The target is a BlaI/MecI/CopY family transcriptional regulator from Eubacteriales.

Target sequence: MVDTNLGAVEARFADIIWQNEPIHSRELAKICGEELNWKRPTAYNVLRKLCEKGIFQNNQGIVSSRISRQDFYGMQGEQFVEEAFEGSLPAFVAAFTARKKLTDGEIRELMGIIQREEGKSARERADMARKEGR

Starting antibody Fv, numbered sequentially along each chain: VH: DVKLVESGGGLVKLGGSLKLSCAASGFDFDYSVMSWVRQTPEKRLELVATIFYNGQVDYHPDTMKGRFTISRDNAKNTLYLQMSSLKSEDTALYYCARIELSLSRAMDYWGQGTTLTVSS VL: DVVMTQTPLSLPVSLGDPASISCRSSQSLFYYGSSNNLHWYLQKPGQSPKLLIYKASKRASGVPDKFSGSGSGTDFTLKISRVEAEDQGVYFCSQTLQRPFTFGGGTKLEIK

Folding the sequences together gives this model.
């Protein structure tokens, strides 16, 4: 099971990997020295920690993700909604929009996402009805 | 001194095939990310393909994926581009280049290029 | 794909004058507090491209300090403080944030 808890500094480190994977750990440590002002032991220790969390893997020095950046933050968001909003995405969205006004563009994009999900559900129901009518 | 030397270009008929080579020296080729970049007759630059340390490849754009194969021979410090089903739009000057991850994937060294001309 | 648009396409400059080249991306190149994925190349006549500026503002090895890069987000600028004959050629910007990595169409700098 993937542990989605990251500190702010670990999140910056993770983004270096997602940006540059597949990457040799030697090159990763070099970038961390330049971007984060880390010494090599720090980079290797944090890498090991994030591999233990199931986010990344190190195969004979070649570092790659086990989970994409998008999926990782999607899982984190899902966990947050489950814990803070009893799993209700509508409740989360209501709370969020009470604090931040959505632009017209954001509203249109969200409506498009919802419509695509509605279309998939309708197609899935049609496919199930056809198979059951065989 | 880093040196990249492309070879294998030439005149090829539509639908033909050609294999380009790039001889590398002056750096640790085994720990390098290598790419092919082409320059069209209109002088536009286009990334063709990238190959990583472990042989994983990325084709840019995806339409080249079925016609071009990038590969490397680390024992010979050589990068290859096998091209097939050649089209007129493949006419270009082909460079090999090194992608340097610590420079945010800038191409820090380029060869002098080898020319592919596809004739009808 | 991220489209990189350079202006001007042709830049005639008097010897000794400054020059400025613009590069705009169709999508923001901002990534966690920086726009480090924008690079500049110079292709001198008859030569291959050579890295000039990387991470928007950092000079490559051996590049004189008369070259400077700036910008963030979608808008980037390359400046040359005093143009000399050896600065002639085509300048390309490039983004390496989103695949496929893409190049601008080039700006041809000539001494008039």
């Amino acid at each position: 099971m993937v542990d989605t808890n990251l500190g702010a500094v670990e999140a910056r480190f993770a983004d270096i990997i997602w940006q540059n994977e597949p990457i040799h750990s030697r090159e990763l440590a070099k970038i961390c020295g330049e971007e984060l002002n880390w010494k090599r032991p720090t980079a290797y220790n944090v890498l090991r920690k994030l591999c233990e969390k199931g986010i990344f893997q190190n195969n004979q020095g070649i570092v790659s993700s086990r989970i994409s950046r998008q999926d990782f933050y999607g899982m984190q968001g899902e966990q947050f909604v489950e814990e803070a909003f009893e799993g209700s995405l509508p409740a989360f969205v209501a709370a969020f929009t009470a604090r931040k006004k959505l632009t017209d563009g954001e509203i249109r994009e969200l409506m498009g996402i919802i419509q695509r999900e509605e279309g998939k559900s309708a197609r899935e129901r049609a496919d199930m009805a056809r198979k059951e009518g065989r | 001194d880093v040196k990249l030397v492309e070879s294998g270009g030439g005149l090829v008929k539509l639908g033909g095939s050609l294999k380009l080579s790039c001889a590398a020296s002056g750096f640790d080729f085994d720990y390098s990310v290598m790419s092919w970049v082409r320059q069209t007759p209109e002088k536009r630059l286009e990334l063709v393909a990238t190959i990583f340390y472990n042989g994983q490849v990325d084709y840019h754009p995806d339409t080249m994926k079925g016609r071009f194969t990038i590969s490397r021979d680390n024992a010979k410090n050589t990068l290859y581009l096998q091209m097939s089903s050649l089209k007129s739009e493949d006419t270009a000057l082909y460079y090999c280049a090194r992608i340097e991850l610590s420079l945010s994937r800038a191409m820090d060294y380029w060869g002098q290029g080898t020319t592919l001309t596809v004739s009808s | 794909d991220v489209v990189m648009t350079q202006t001007p396409l042709s830049l005639p400059v008097s010897l000794g004058d400054p020059a400025s080249i613009s590069c705009r991306s169709s999508q923001s190149l901002f990534y966690y507090g920086s726009s480090n994925n924008l690079h500049w190349y110079l292709q001198k006549p008859g030569q291959s491209p050579k890295l000039l500026i990387y991470k928007a503002s950092k000079r490559a090895s051996g590049v004189p300090d008369k070259f400077s890069g700036s910008g963030s987000g979608t808008d980037f600028t390359l400046k040359i403080s005093r143009v000399e004959a050896e600065d002639q050629g085509v300048y390309f910007c490039s983004q390496t944030l989103q695949r496929p990595f893409t190049f601008g169409g080039g700006t041809k700098l000539e001494i008039k």

All structures and binding outcomes described here were predicted by computation, and none was measured.

## Heavy-chain D28E/Y53M and light-chain G33Y

This variant scored above the starting antibody and became the working design. In CDR-H1, D28 had had no stable contact, whereas the longer E28 formed a salt bridge with target R26. In CDR-L1, Y33 laid a ring against target R12, D15 and I16, where glycine had offered no side chain.

In CDR-H2, M53 kept tyrosine's contact with target I23 but gave up H24 and I62, and heavy-chain S102 lost its hydrogen bond to target K30. The gains plausibly outweighed these losses, though no edit was tested alone.

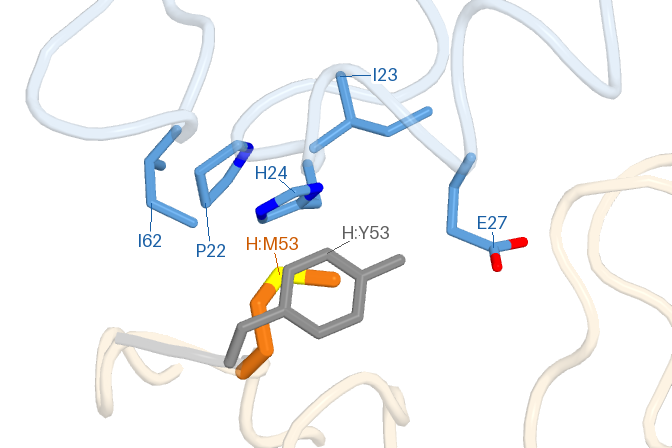
Heavy-chain Y53M near target P22, I23, H24, E27 and I62, with the old side chain gray, the new one orange and target residues blue. Each close-up shows one of several predicted models, with close polar atoms joined by dashes; a bond that most other predictions lack is treated as absent in the text.

## Heavy-chain F52P

F52P was predicted to bind worse and was dropped. Proline still touched target P22, but elsewhere in CDR-H2, Q56 lost that contact and M53 picked up target H24. Aromatic rings pair well with proline, so phenylalanine may have been the better partner for target P22. The new proline may also have distorted the loop.

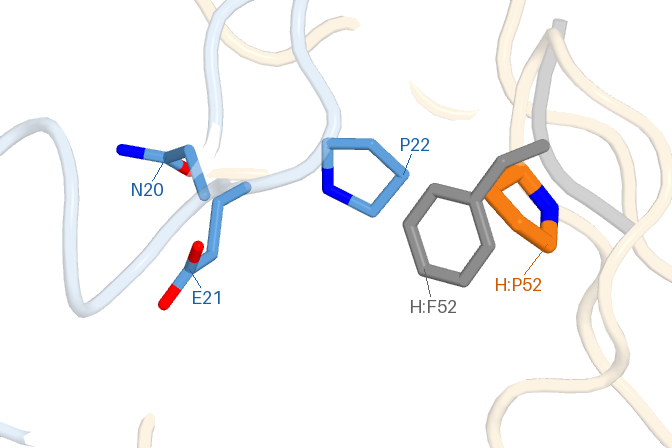
Heavy-chain F52P near target N20, E21 and P22.

## Heavy-chain Y31F

Y31F left the prediction about level, so the working design kept tyrosine. Either ring at this CDR-H1 position rested against target H24 and R26, suggesting that the hydroxyl added little.

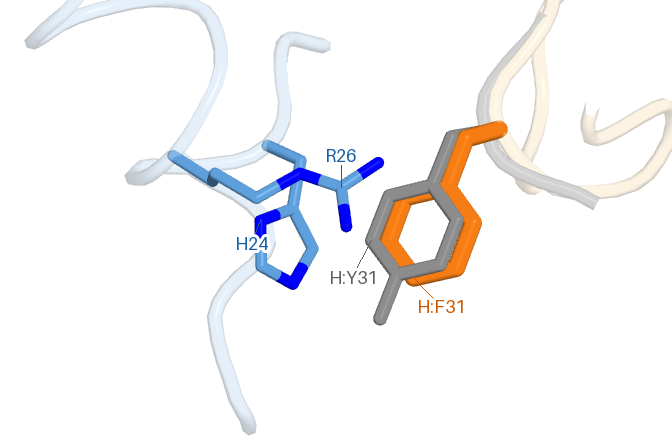
Heavy-chain Y31F beside target H24 and R26.

## Heavy-chain L101P and light-chain R99K

This pair came out ahead in the prediction, and both edits were carried forward. In CDR-H3, L101 had leaned on target I23, while P101 only grazed N20, I23 and I31. In CDR-L3, R99 had hydrogen-bonded to the backbone of target E21, and K99 found no lasting partner.

These contacts do not explain the gain. Proline may have stiffened CDR-H3 in a useful shape, but its effect could not be separated from the lysine's.

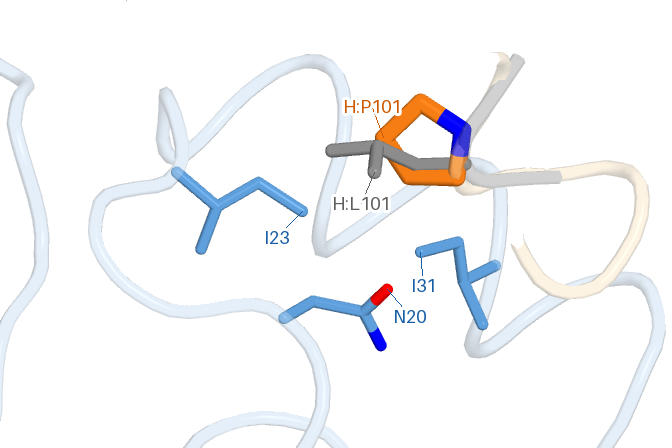
Heavy-chain L101P near target N20, I23 and I31.

## Heavy-chain Q56R and light-chain Y31F

The variant scored below the working design and was set aside. Heavy-chain R56 touched target P22 as glutamine had, adding positive charge without gaining a salt bridge. Light-chain F31 stayed against target D15 and Q19 but lacked the hydroxyl to hydrogen-bond with R69. Either edit could have been responsible.

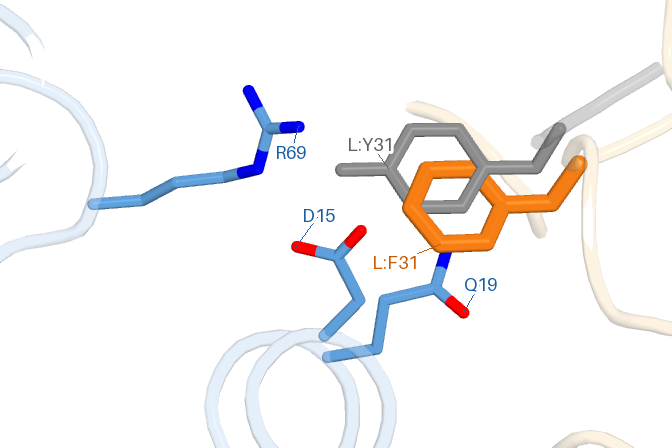
Light-chain Y31F near target D15, Q19 and R69.

## Heavy-chain F52Y/M53Y

With F52Y/M53Y, predicted binding was essentially unchanged, and neither edit was kept. Y52 held the contact with target P22. Methionine at 53 had by now settled against P22 too, and tyrosine extended that contact to I23 and H24. Heavy-chain N54 shifted from target P22 to I62, while light-chain Y31 lost its hydrogen bond to target R69. The broader coverage at 53 brought no net benefit.

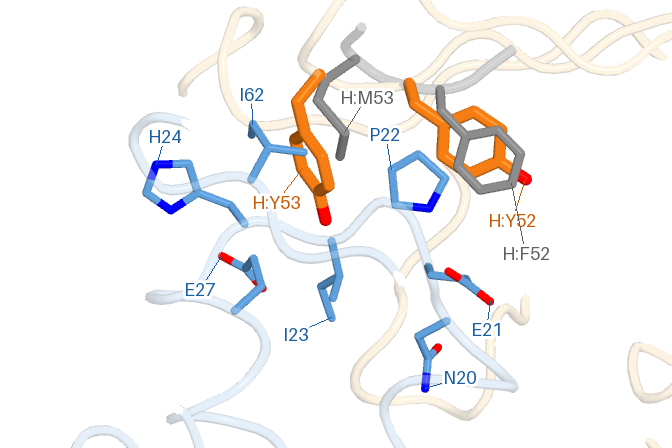
Heavy-chain F52Y/M53Y near target N20 to H24, E27 and I62.

## Heavy-chain E100A/P101F/S104H

These CDR-H3 edits fell far behind in the prediction and were discarded. E100 had sat near the like-charged target E27, P101 had brushed N20, I23 and I31, and S104 had skimmed E35. The variant could not be placed reliably on the target, so its contacts were unknown. Removing a repulsion should help in principle, but the larger rings at 101 and 104 may have crowded the interface or reshaped the loop.

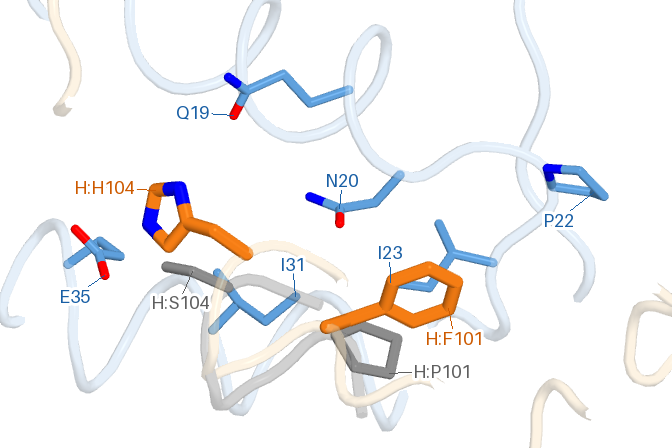
Heavy-chain P101F/S104H near target Q19, N20, P22, I23, I31 and E35.

## Light-chain Y32F

Y32F scored about even with the working design and was not adopted. In CDR-L1, tyrosine had rested on target R69, whereas phenylalanine made only glancing contact with R69 and D15. Neither the hydroxyl nor the closer fit appeared to matter much.

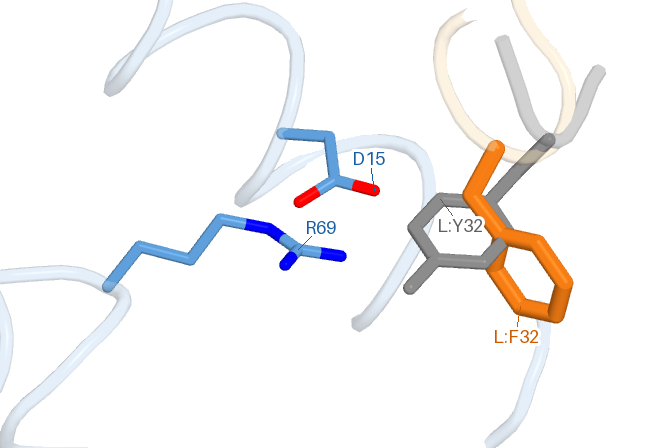
Light-chain Y32F beside target D15 and R69.

## Heavy-chain Y31W

Y31W made no clear difference to predicted binding, and tyrosine stayed. The larger ring preserved the contact with target H24 and also reached I62. There seemed to be room for extra bulk here, but little reward for it.

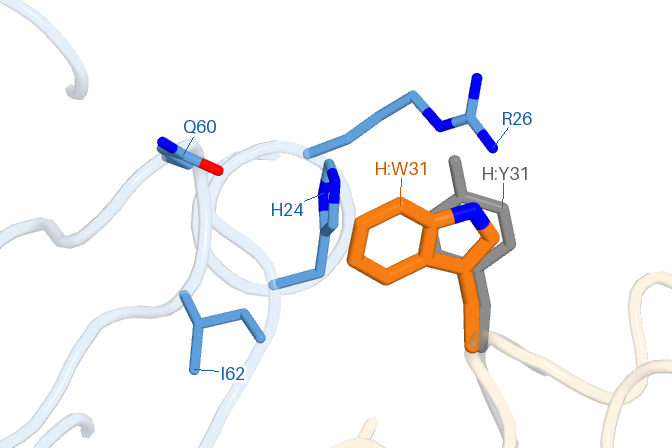
Heavy-chain Y31W near target H24, R26, Q60 and I62.

## Light-chain Y31G

Y31G was predicted to bind better and joined the working design. Tyrosine had lain against target D15 and Q19 and hydrogen-bonded to R69, and glycine did none of this. However, neighboring light-chain Y33 gained contact with target Q19 and a hydrogen bond to N20, while ceasing to lean on R12. Heavy-chain M53 also reached target I62.

Removing the ring probably gave Y33 space, or gave CDR-L1 flexibility, to settle more favorably. That would fit the earlier light-chain Y31F variant, which shed the hydrogen bond but kept the bulk. A residue can make good contacts and still hold back its neighbor.

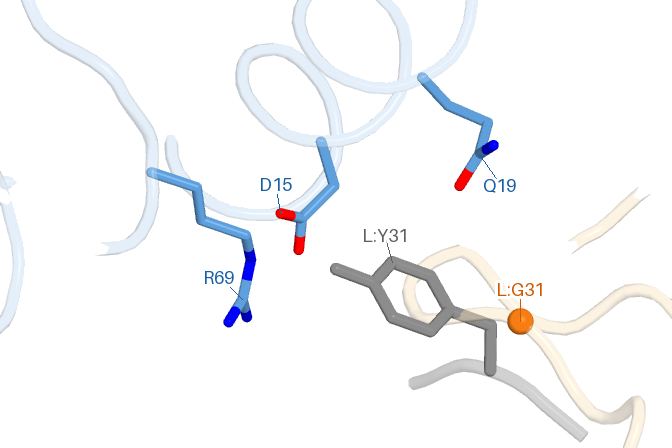
Light-chain Y31G near target D15, Q19 and R69.

## Heavy-chain Y31R/F52L and light-chain Y32R

This combination scored far below the working design and was dropped. The original rings had covered target H24 (heavy-chain Y31), P22 (heavy-chain F52), and D15 and R69 (light-chain Y32). No trustworthy binding arrangement emerged for the variant. Losing these rings together may have cost too much, and the new arginines may have been repelled by target R26 and R69.

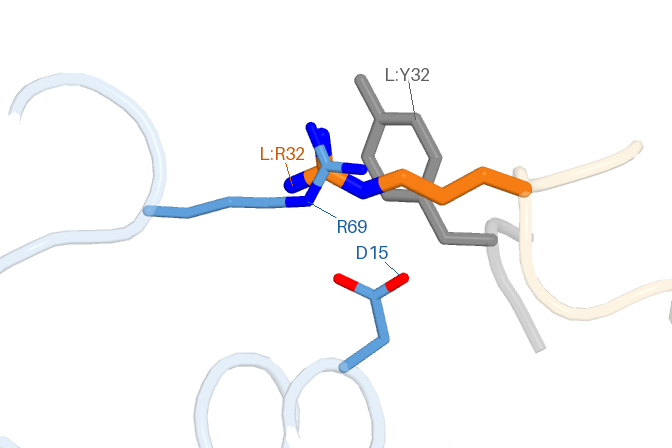
Light-chain Y32R near target D15 and R69, with the variant laid onto the earlier design's pose.

## Light-chain L97V

The prediction hardly moved with L97V, so leucine remained. This CDR-L3 position hydrogen-bonded to target Q19 through its backbone, which valine could do equally well. Light-chain Y32 gained contact with target W18 and Q19, including a backbone hydrogen bond to Q19, while light-chain Y33 lost its backbone hydrogen bond to target R12. These shifts may have canceled out.

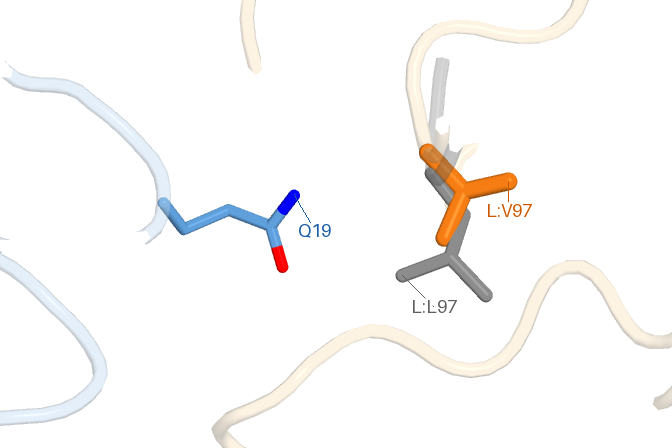
Light-chain L97V beside target Q19.

## Heavy-chain Y31M and light-chain Y32F

The pair finished roughly level in the prediction and was not carried forward. Heavy-chain M31 still met target H24, suggesting that this contact did not require a ring. Light-chain F32 lay against target D15 and R69 as tyrosine had. Heavy-chain P101 lost contact with target N20 at no evident cost.

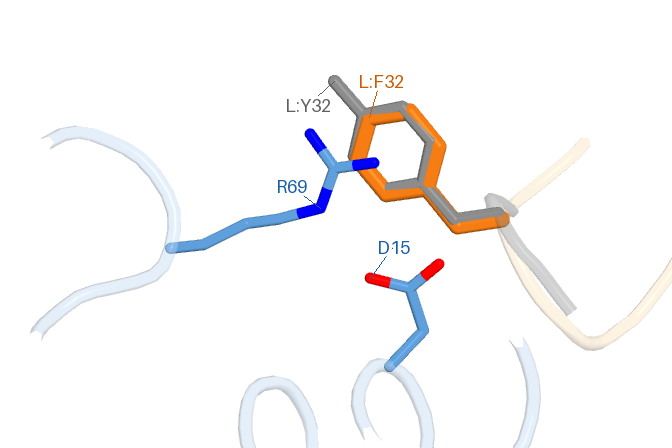
Light-chain Y32F next to target D15 and R69.

## Light-chain Y32F alongside G31

Made alone, now with glycine next door, Y32F scored on a par with the working design, which stayed as it was. Both rings contacted target D15 and R69, so the hydroxyl again looked dispensable.

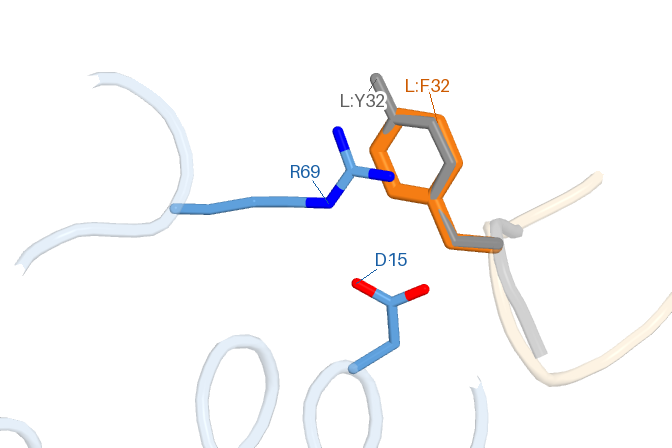
Light-chain Y32F with target D15 and R69.

## Heavy-chain R105N and light-chain S34D

This variant was predicted to bind much worse and was discarded. In CDR-H3, the shorter N105 kept the hydrogen bond to target N20 but lost arginine's contact with Q19. In CDR-L1, S34 had grazed target R12, and D34 made no stable contact.

The backbone hydrogen bonds from light-chain Y33 to target R12 and from light-chain L97 to target Q19 disappeared, as did heavy-chain P101's contact with target N20. New contacts from light-chain Y32 to target W18 and Q19, and from heavy-chain N54 to target I62, did not compensate. Both edits also made the antibody more negative, which may suit a surface bearing D15, E27 and E35 poorly.

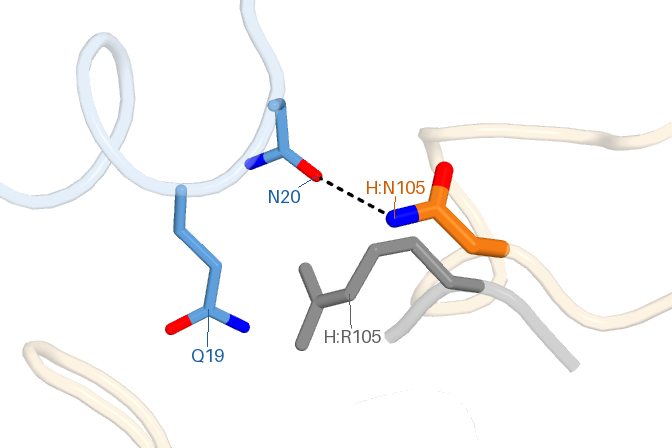
Heavy-chain R105N beside target Q19 and N20.

## Heavy-chain N54L/P101Y and light-chain S34G

These edits came out far behind in the prediction and were not kept. Heavy-chain N54 had touched target P22, heavy-chain P101 had sat against target N20 and E27, and light-chain S34 had brushed target R12. The variant's position on the target was too uncertain to assign new contacts. As with P101F, an aromatic ring at 101 accompanied a large drop, hinting at limited space or a need for proline's rigidity, though other edits came along both times.

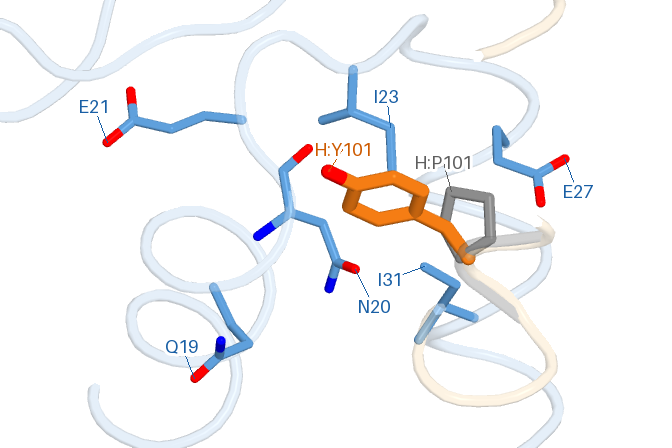
Heavy-chain P101Y near target Q19, N20, E21, I23, E27 and I31, with the variant laid onto the earlier design's pose.

## What the predictions favor

The best design carried heavy-chain D28E/Y53M/L101P and light-chain Y31G/G33Y/R99K. It scored far above the starting antibody, and its interface was modelled with moderate confidence.

Final sequence: VH: DVKLVESGGGLVKLGGSLKLSCAASGFEFDYSVMSWVRQTPEKRLELVATIFMNGQVDYHPDTMKGRFTISRDNAKNTLYLQMSSLKSEDTALYYCARIEPSLSRAMDYWGQGTTLTVSS VL: DVVMTQTPLSLPVSLGDPASISCRSSQSLFGYYSSNNLHWYLQKPGQSPKLLIYKASKRASGVPDKFSGSGSGTDFTLKISRVEAEDQGVYFCSQTLQKPFTFGGGTKLEIK

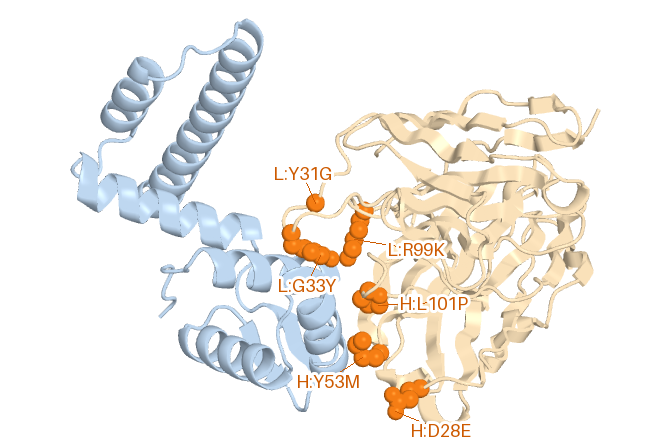
The whole final complex, with the target pale blue, the binder pale orange and side chains that differ from the start shown as orange spheres.

On the light chain, the predictions favored tyrosine at 33, spanning target D15, I16, Q19 and E35 and hydrogen-bonding to N20, with glycine at 31 apparently making room for it. Either tyrosine or phenylalanine served at 32, against target D15 and R69. Light-chain S35 and K55 met target E35 with a hydrogen bond and a salt bridge, while position 97 bonded to target Q19 through its backbone.

On the heavy chain, they favored glutamate at 28 to reach target R26, an aromatic ring at 52 against P22, and methionine or tyrosine at 53 over P22 and I23. In CDR-H3, the preferred design had a compact proline at 101 and a long arginine at 105 engaging target Q19 and N20. Heavy-chain 31 accepted tyrosine, phenylalanine, tryptophan or methionine against target H24.

The clearest edit to avoid was proline at heavy-chain 52. Less certainly, because they came in combinations, the predictions disfavored large rings at heavy-chain 101 and 104, replacing several interface aromatics at once, and losing heavy-chain R105 while adding an acid to CDR-L1.